Student: An exposed leucine, just past a loop of three glycines, marks this site on the bacterial nucleoid-associated protein DD979_10360. The binder is an antibody Fv.

The target sequence: MKGGLGNMMKQAQKMQQEMQKVQEDIARMEVTGESGGGLVKVVMNGQHELRRVEIDDSLMGDDKDMLEDLVAAAVNDAAHRVDKESKERMAGVTAGLNLPGGLKMPF

The starting Fv: VH: EVQLVQSGAEVKKPGESLKISCKGSGYDFTDYDIGWVRQMPGKGLEWMGIIVPYSSVIRYSPSFQGQVTISADKSITTAYLQWSSLKASDTAMYYCARISVRADDSDQYWGQGTLVTVSS VL: DIVMTQTPLSSPVTLGQPASISCRSSQSLQNSFGNIFLSWLQQRPGQPPRLLIYKASNRFSGVPDRFSGSGAGTDFTLKISRVEAEDVGVYYCMQFFPFLATFGGGTKVEIK

A model of the two together, with the target as the first chain:
């Protein structure tokens, strides 16, 4: 490759390697989602797989619908936090990208 | 800075509809719940219900089930409280409050209130 | 529904003297990890409520140290060690069992 294109290809390859490492780290990370002031807690990994659900004993009563809503809310909180953390980690990698003409990688 | 800014005071007649708003700013709107509270003139605080904006879960106090509709539009970080047909007994101050979902966050913020007056 | 019973309804107090407000819940507000879902709110005349105390005994940011909370289980107390003119208003205990908060009836603190 000619000079400017060659440098861009090397930087793109380094970027791809860094992004792969970050994606692997994201896949292994765990976040805790919560609902009801912490009465339901779930642990979710970066692949959006639930690892654990904890439900406070006070919720083991008559209102099944409330428990179901709180579990859903905790799972969605966890998923939102995974997405937010993934974006932040990826943004840290792409913010260091120095492409000719100020181009940014699309992913 | 966390702020909840509510829509302005309303003067209505019985039978009219109304939708009041609560706009959150200074935080990620979908990380917190929004509760609605009524305070009738000279009276205490009454819980009306709550919305979880990320999942759209809505739960009403039994006294308000079927009496009002709670909703949110997360694209403009705004929660709503609405009546299809107002009654004179709906005359009150209405507050929104930001409610934490996590045990490690006990912050609680309140809107300035929206006075609703319903009279013939 | 969790019922919150608050006493007294009115607490006229001489400036610089203490005030004490009691709140009782119809069931324990303490979870299996020891967290207590009891808050105290202050509503000054013409203003929205604001948080004073969370988890029964923790002062919220910016709240003067003359305010203190105590209690566990079903019985809770808010104390103002030396009442100042700016403390006039109505105080509410609040519990938040998920989705369904309830409030005490309020205690009006006023200067006599």
């Amino acid at each position: 490759m000619k000079g400017g294109l060659g440098n861009m290809m090397k930087q793109a390859q380094k970027m791809q390697q860094e992004m792969q490492k970050v994606q692997e780290d994201i896949a292994r990370m765990e976040v805790t989602g919560e609902s009801g002031g912490g009465l339901v807690k779930v642990v979710m990994n970066g692949q959006h797989e639930l690892r654990r659900v904890e439900i406070d004993d006070s919720l083991m009563g008559d209102d099944k619908d409330m428990l179901e809503d709180l579990v859903a809310a905790a799972v969605n909180d966890a998923a939102h936090r995974v997405d937010k953390e993934s974006k932040e980690r990826m943004a840290g990698v792409t913010a260091g990208l120095n492409l000719p003409g100020g181009l940014k990688m699309p992913f | 800075e966390v702020q909840l800014v509510q829509s302005g005071a309303e003067v209505k007649k019985p039978g009219e509809s109304l939708k009041i708003s609560c706009k959150g700013s200074g935080y990620d709107f979908t990380d917190y719940d929004i509760g609605w509270v009524r305070q009738m003139p000279g009276k205490g605080l009454e819980w009306m219900g709550i919305i979880v904006p990320y999942s759209s879960v809505i739960r009403y106090s039994p006294s308000f089930q079927g009496q009002v509709t709670i909703s949110a539009d997360k694209s403009i970080t705004t929660a709503y409280l609405q009546w299809s047909s107002l009654k004179a007994s709906d005359t009150a101050m209405y507050y929104c409050a930001r409610i934490s979902v996590r045990a490690d966050d006990s912050d609680q913020y309140w809107g300035q209130g929206t006075l609703v007056t319903v009279s013939s | 529904d969790i019922v919150m019973t608050q006493t007294p309804l009115s607490s006229p107090v001489t400036l610089g003297q203490p005030a004490s407000i009691s709140c009782r819940s119809s069931q324990s507000l303490q979870n299996s990890f020891g967290n207590i879902f009891l808050s105290w709110l202050q509503q000054r005349p013409g203003q929205p409520p604001r948080l004073l105390i969370y988890k029964a005994s923790n002062r919220f940011s910016g709240v003067p140290d003359r305010f203190s909370g105590s209690g566990a289980g079903t019985d809770f107390t808010l104390k103002i060690s030396r009442v100042e003119a700016e403390d006039v208003g109505v105080y509410y205990c609040m519990q938040f069992f998920p989705f369904l908060a309830t409030f005490g009836g309020g205690t009006k603190v006023e200067i006599k």

How should I read the comparisons?

Tutor: Structures and binding effects alike are computed, and none has been tested experimentally. Each candidate is compared with the parent, the best design so far. Binder residues carry VH or VL, numbered sequentially along each chain, while unprefixed residues, like that leucine, L39, belong to the target.

Student: The first candidate is VH R59N+R102L. VH R59 forms salt bridges with D63 and D69, and VH R102 with E34 and D77. What happens?

Tutor: It ranks far worse, and the model cannot place it reliably on the target. Losing positive charge against those acids is a likely cause, though neither substitution can be blamed individually.

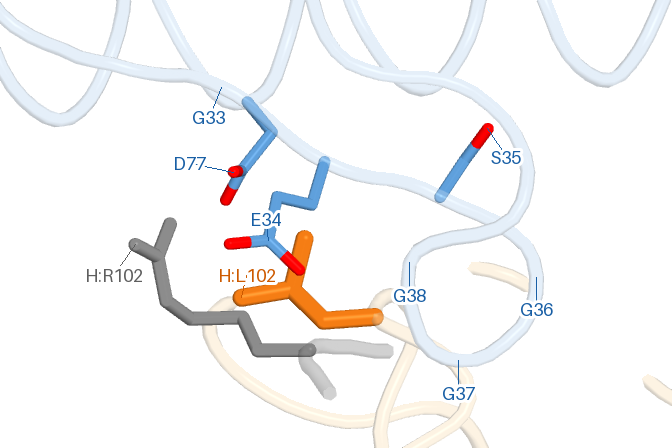
VH R102L is overlaid on the parent's pose near E34, G37 and D77, with the old side chain gray, the new one orange and target residues blue. Each close-up shows one of several predicted models, with close polar atoms joined by dashes; the discussion ignores those that don't recur across predictions.

Student: And VH R102G alone? Besides its salt bridges, that arginine hydrogen-bonds to the T32 backbone and lies against R81.

Tutor: This is predicted to be strongly deleterious, again with no dependable pose. Glycine has no side chain to reach those partners, which suggests that this arginine anchors CDR-H3.

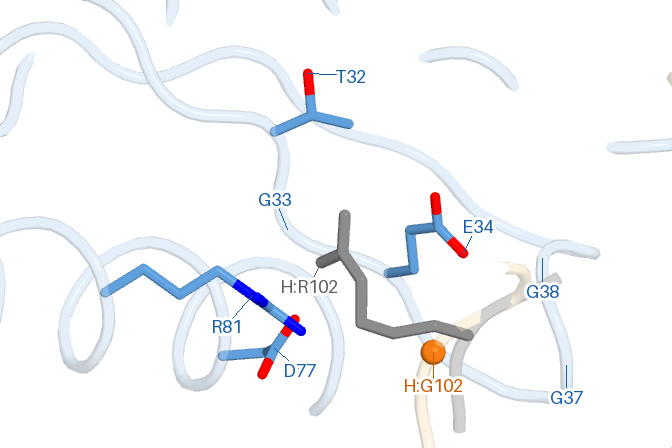
VH R102G is shown with T32, E34, D77 and R81.

Student: In VL S32R+F37Y, the original serine hydrogen-bonds to D56 and the phenylalanine rests on L39. How does it fare?

Tutor: It ranks about level, so the parent stays. VL R32 trades the D56 bonds for a salt bridge with D57, and VL Y37 still covers L39. The exchange appears to be even.

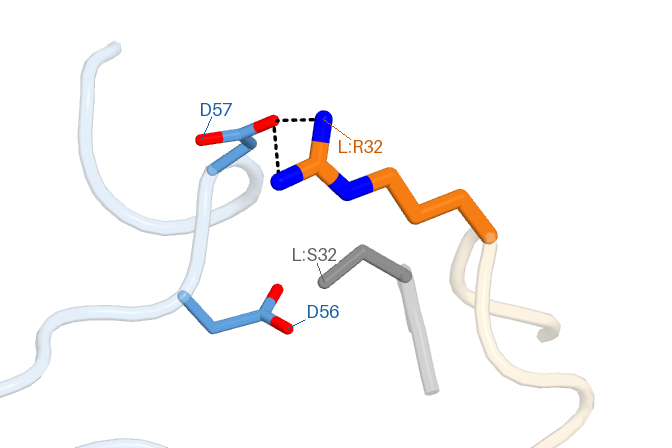
VL S32R is shown beside D56 and D57.

Student: What about VH R59K? The arginine pairs with D63 and D69, touches M66 and hydrogen-bonds to the D65 backbone.

Tutor: That is computed to be unfavorable. Lysine holds on to D69 only. Charge alone seems insufficient here, probably because arginine's broad guanidinium group can span partners that a compact amine cannot.

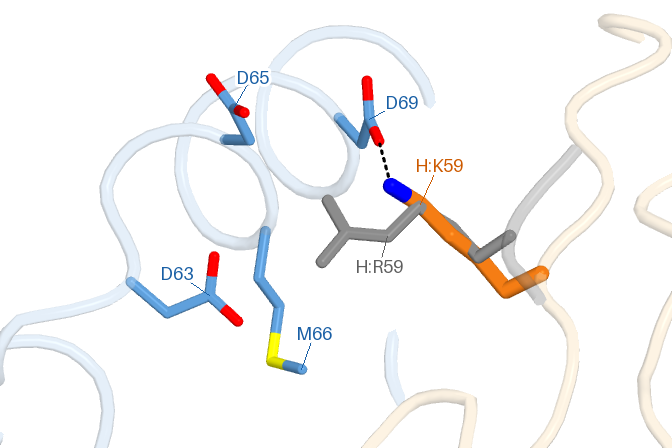
VH R59K is shown with D63, D65, M66 and D69.

Student: VH V101 makes backbone hydrogen bonds to G37 and G38. What does VH V101R do?

Tutor: It ranks better and becomes the parent. The backbone bonds persist, while the arginine lies along E34 and S35 and forms a salt bridge with D77. The gain likely comes from reaching an acid that valine leaves unused.

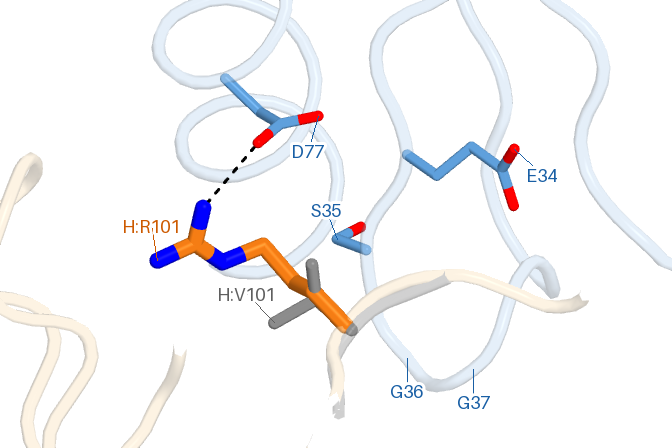
VH V101R is shown with E34, S35, G37 and D77.

Student: VL F33 only grazes D56. How does VL F33D compare?

Tutor: It is predicted to be beneficial and is carried forward. The new aspartate sits near D56, where like charges should repel, so the contacts do not explain the gain.

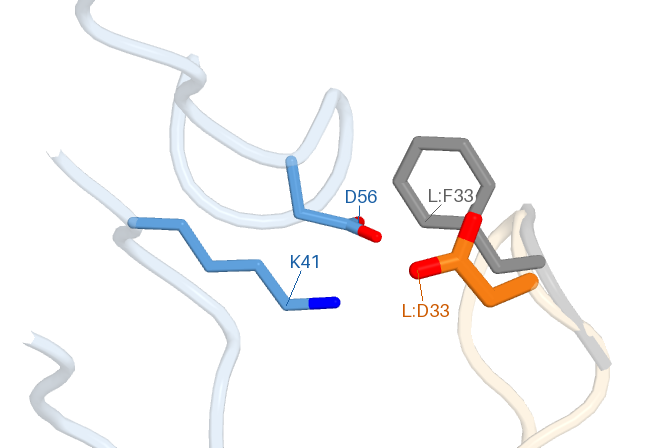
VL F33D is shown with K41 and D56.

Student: On this parent, what about VH R102S? The arginine still engages T32, E34, D77 and R81.

Tutor: The candidate ranks worse. Serine manages a hydrogen bond to E34, but the arginine's salt bridges vanish, as does one between VH D31 and R81. A short, neutral side chain apparently lacks the necessary reach and charge.

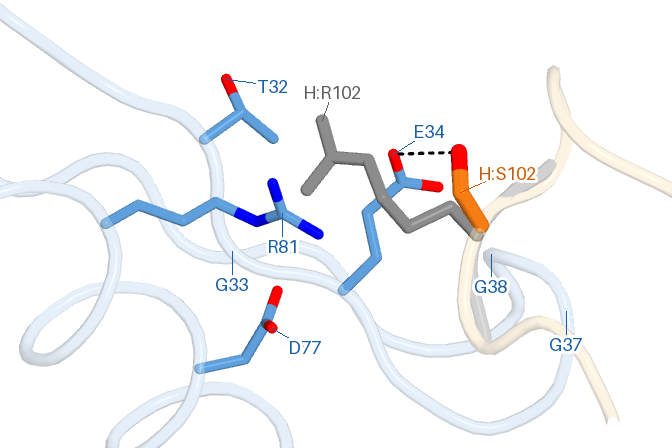
VH R102S is shown with T32, E34, D77 and R81.

Student: Consider VH Y54R + VL F99L. The tyrosine lies against N76 and H80, and the phenylalanine against M66, D69 and L70.

Tutor: Together they are computed to be unfavorable. VH R54 keeps its neighbors and hydrogen-bonds to H80, while VL L99 loses D69. The VH D31 bridge to R81 also goes. Reduced packing or positive charge near the helix's basic residues could contribute, but the effects cannot be separated.

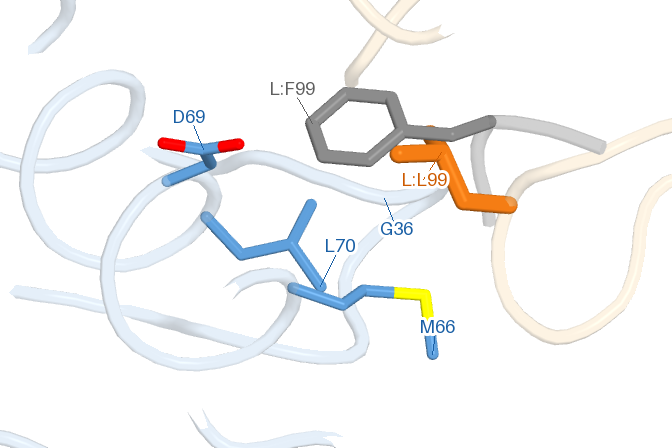
VL F99L is shown with M66, D69 and L70.

Student: What of VH R101D + VL N31L? The arginine pairs with D77, and the asparagine touches L39 and hydrogen-bonds to D56.

Tutor: The pair ranks far worse. VH D101 keeps the backbone bonds to the glycine loop but loses the salt bridge, and VL L31 retains only L39. Placing an acid near E34 and D77 is plausibly costly, though losing the D56 bond may matter too.

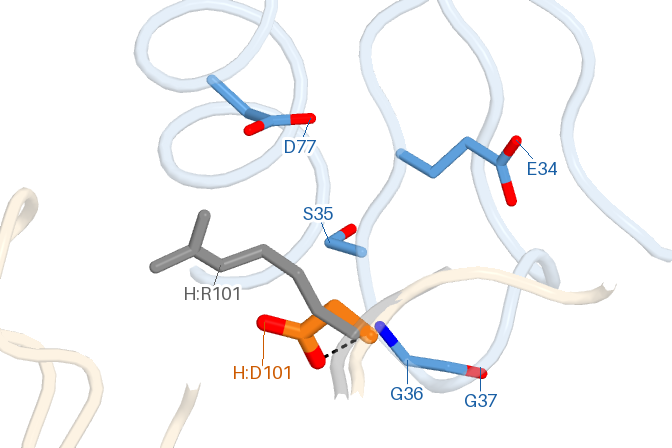
VH R101D is shown with E34, S35, G36 and D77.

Student: VH T30L+Y54H replaces a threonine that hydrogen-bonds to H80 and the tyrosine against N76 and H80. What is the result?

Tutor: It is computed to be favorable, and both substitutions join the parent. VH L30 rests against H80, VH H54 touches just N76, and VH D28 gains packing against H80. The fit around that target histidine may improve, although neither substitution earns the credit alone.

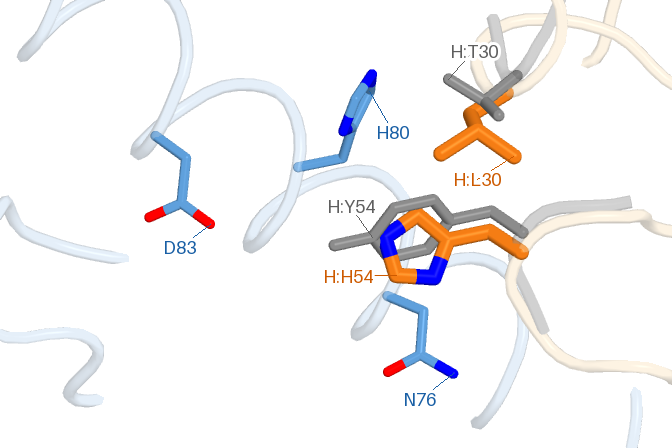
VH T30L+Y54H is shown with N76, H80 and D83.

Student: VH D28 now hydrogen-bonds to H80 and forms a salt bridge with K84, packing against both. And VH D28T?

Tutor: That is predicted to be deleterious. Threonine offers only a hydrogen bond to K84, suggesting that this basic end of the site prefers a carboxylate.

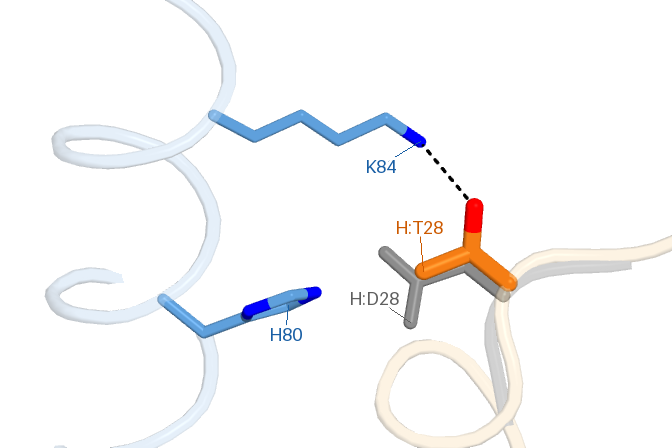
VH D28T is shown with H80 and K84.

Student: How about VL S32D, at the serine that hydrogen-bonds to D56?

Tutor: It is predicted to be neutral and is not kept. The aspartate makes hydrogen bonds involving the backbone with D56 and D57, and VL D33 finds a salt bridge with K41. Repulsion from D56 and D57 may cancel those gains.

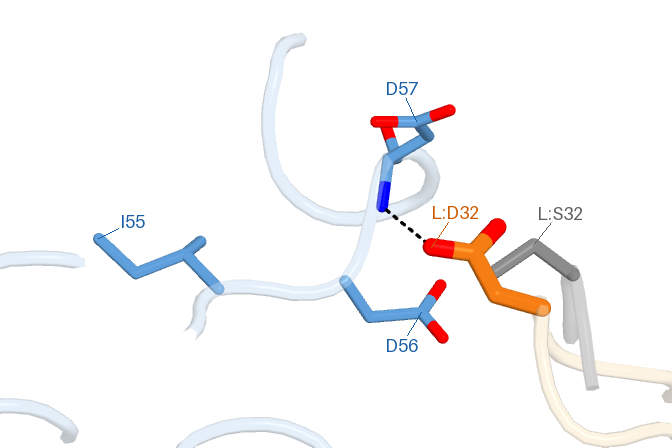
VL S32D is shown with I55, D56 and D57.

Student: VH S55 hydrogen-bonds to N76. What follows from VH S55P?

Tutor: The ranking hardly moves, and the parent stands. Proline leans against N76 without that bond, so the bond may be worth little, or packing may replace it.

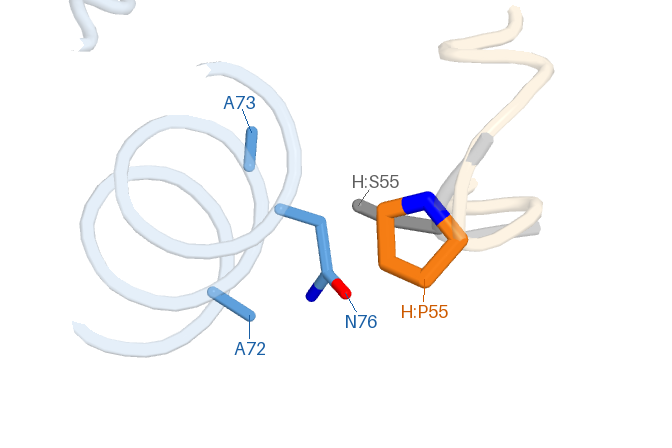
VH S55P is shown with A72, A73 and N76.

Student: And VH R101Y, where arginine holds the glycine loop through its backbone and D77 through its charge?

Tutor: It ranks worse. Tyrosine preserves the backbone bonds, lies along E34 and S35, and hydrogen-bonds to D77. Since it supplies ample packing, the missing positive charge is the likely difference.

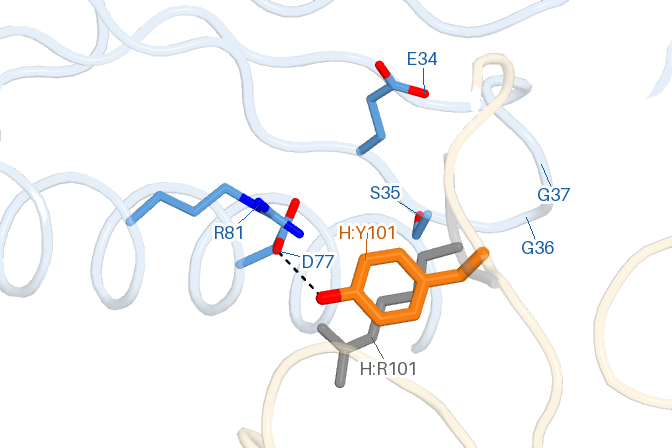
VH R101Y is shown with E34, S35, D77 and R81.

Student: VH R101T + VL F37N changes that same arginine and the phenylalanine against G37 and L39. How does it do?

Tutor: The combination is computed to be unfavorable. VH T101 keeps only the backbone bonds, VL N37 makes no lasting contact, and VL N31 lets go of L39 and D56. Both the lost charge pair and the reduced cover over L39 could be responsible.

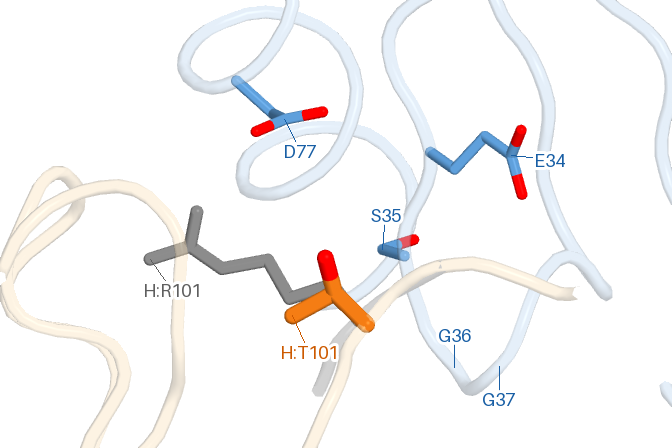
VH R101T is shown with E34, S35, G37 and D77.

Student: What does VH S55G do at the serine bonded to N76?

Tutor: It ranks about the same and is not carried forward. Glycine scarcely reaches N76, but the VH H54 backbone picks up a hydrogen bond there. As with proline, the serine hydroxyl looks dispensable.

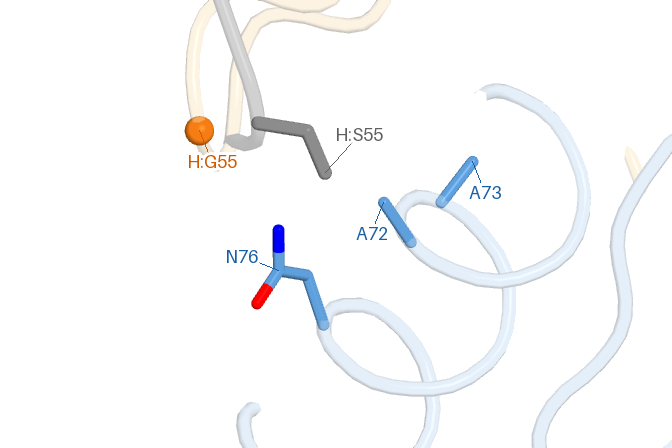
VH S55G is shown with A72, A73 and N76.

Student: VH D31 forms salt bridges with R81 and K84 while sitting near D77. What about VH D31E?

Tutor: The substitution is predicted to be neutral, leaving the parent in place. Glutamate keeps those bridges and lies against R81, so either length of acid seems to serve.

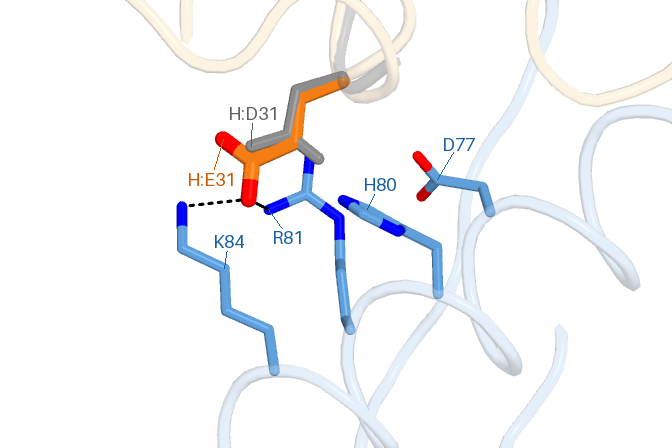
VH D31E is shown with D77, H80, R81 and K84.

Student: And VL F99M, at the ring touching M66, D69 and L70?

Tutor: It ranks alongside the parent, which is retained. Methionine touches only L70, but VL P98 now meets M66, perhaps making up the difference.

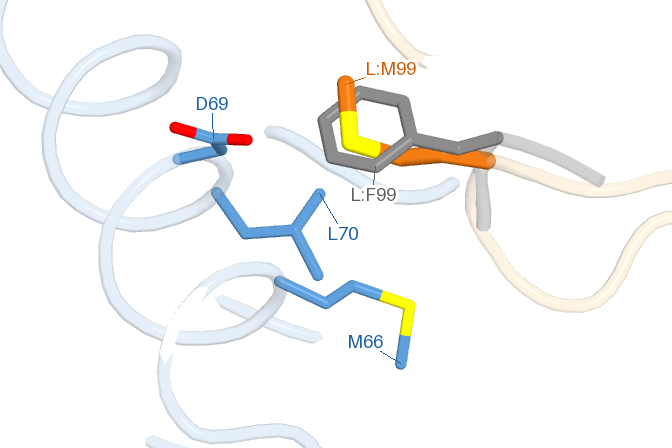
VL F99M is shown with M66, D69 and L70.

Student: Which design is best overall?

Tutor: The one with VH T30L+Y54H+V101R and VL F33D. It ranks far better than the start, and its interface is predicted with confidence.

Its sequence: VH: EVQLVQSGAEVKKPGESLKISCKGSGYDFLDYDIGWVRQMPGKGLEWMGIIVPHSSVIRYSPSFQGQVTISADKSITTAYLQWSSLKASDTAMYYCARISRRADDSDQYWGQGTLVTVSS VL: DIVMTQTPLSSPVTLGQPASISCRSSQSLQNSDGNIFLSWLQQRPGQPPRLLIYKASNRFSGVPDRFSGSGAGTDFTLKISRVEAEDVGVYYCMQFFPFLATFGGGTKVEIK

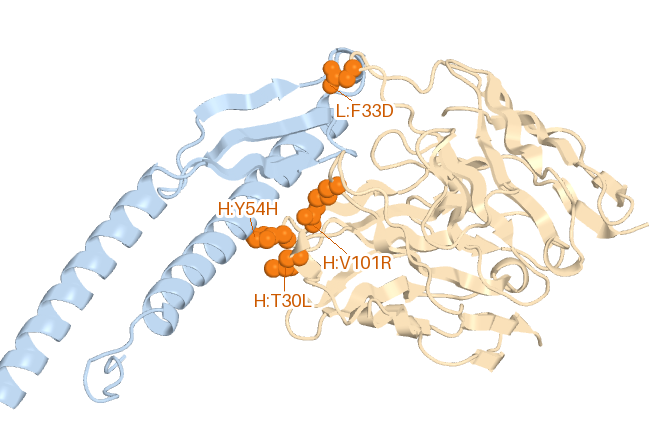
The whole final complex is shown with the target pale blue, the binder pale orange and side chains that differ from the start as orange spheres.

Student: What does this target want from a binder?

Tutor: The predictions favor arginines facing its acids: VH R59 at D63 and D69, VH R102 at E34 and D77, and VH R101 at D77, with its backbone bonded to G37 and G38. Around R81 and K84 they favor acids, with aspartate at VH 28 and either aspartate or glutamate at VH 31. VH L30 and VH H54 are favored as a pair beside H80 and N76.

In the best model, VL F37, F97, P98 and F99 cover the nonpolar surface around L39, M66 and L70. Aspartate is preferred to phenylalanine at VL 33 for unclear reasons. VH 55 and VL 32 tolerate the substitutions tried, and VL 99 accepts methionine.

The predictions argue against shortening or neutralizing those arginines, even against lysine at VH 59, and against giving up the acid at VH 28. Removing the VL F37 ring or the VL N31 amide also looks risky, though that evidence comes only from combined substitutions.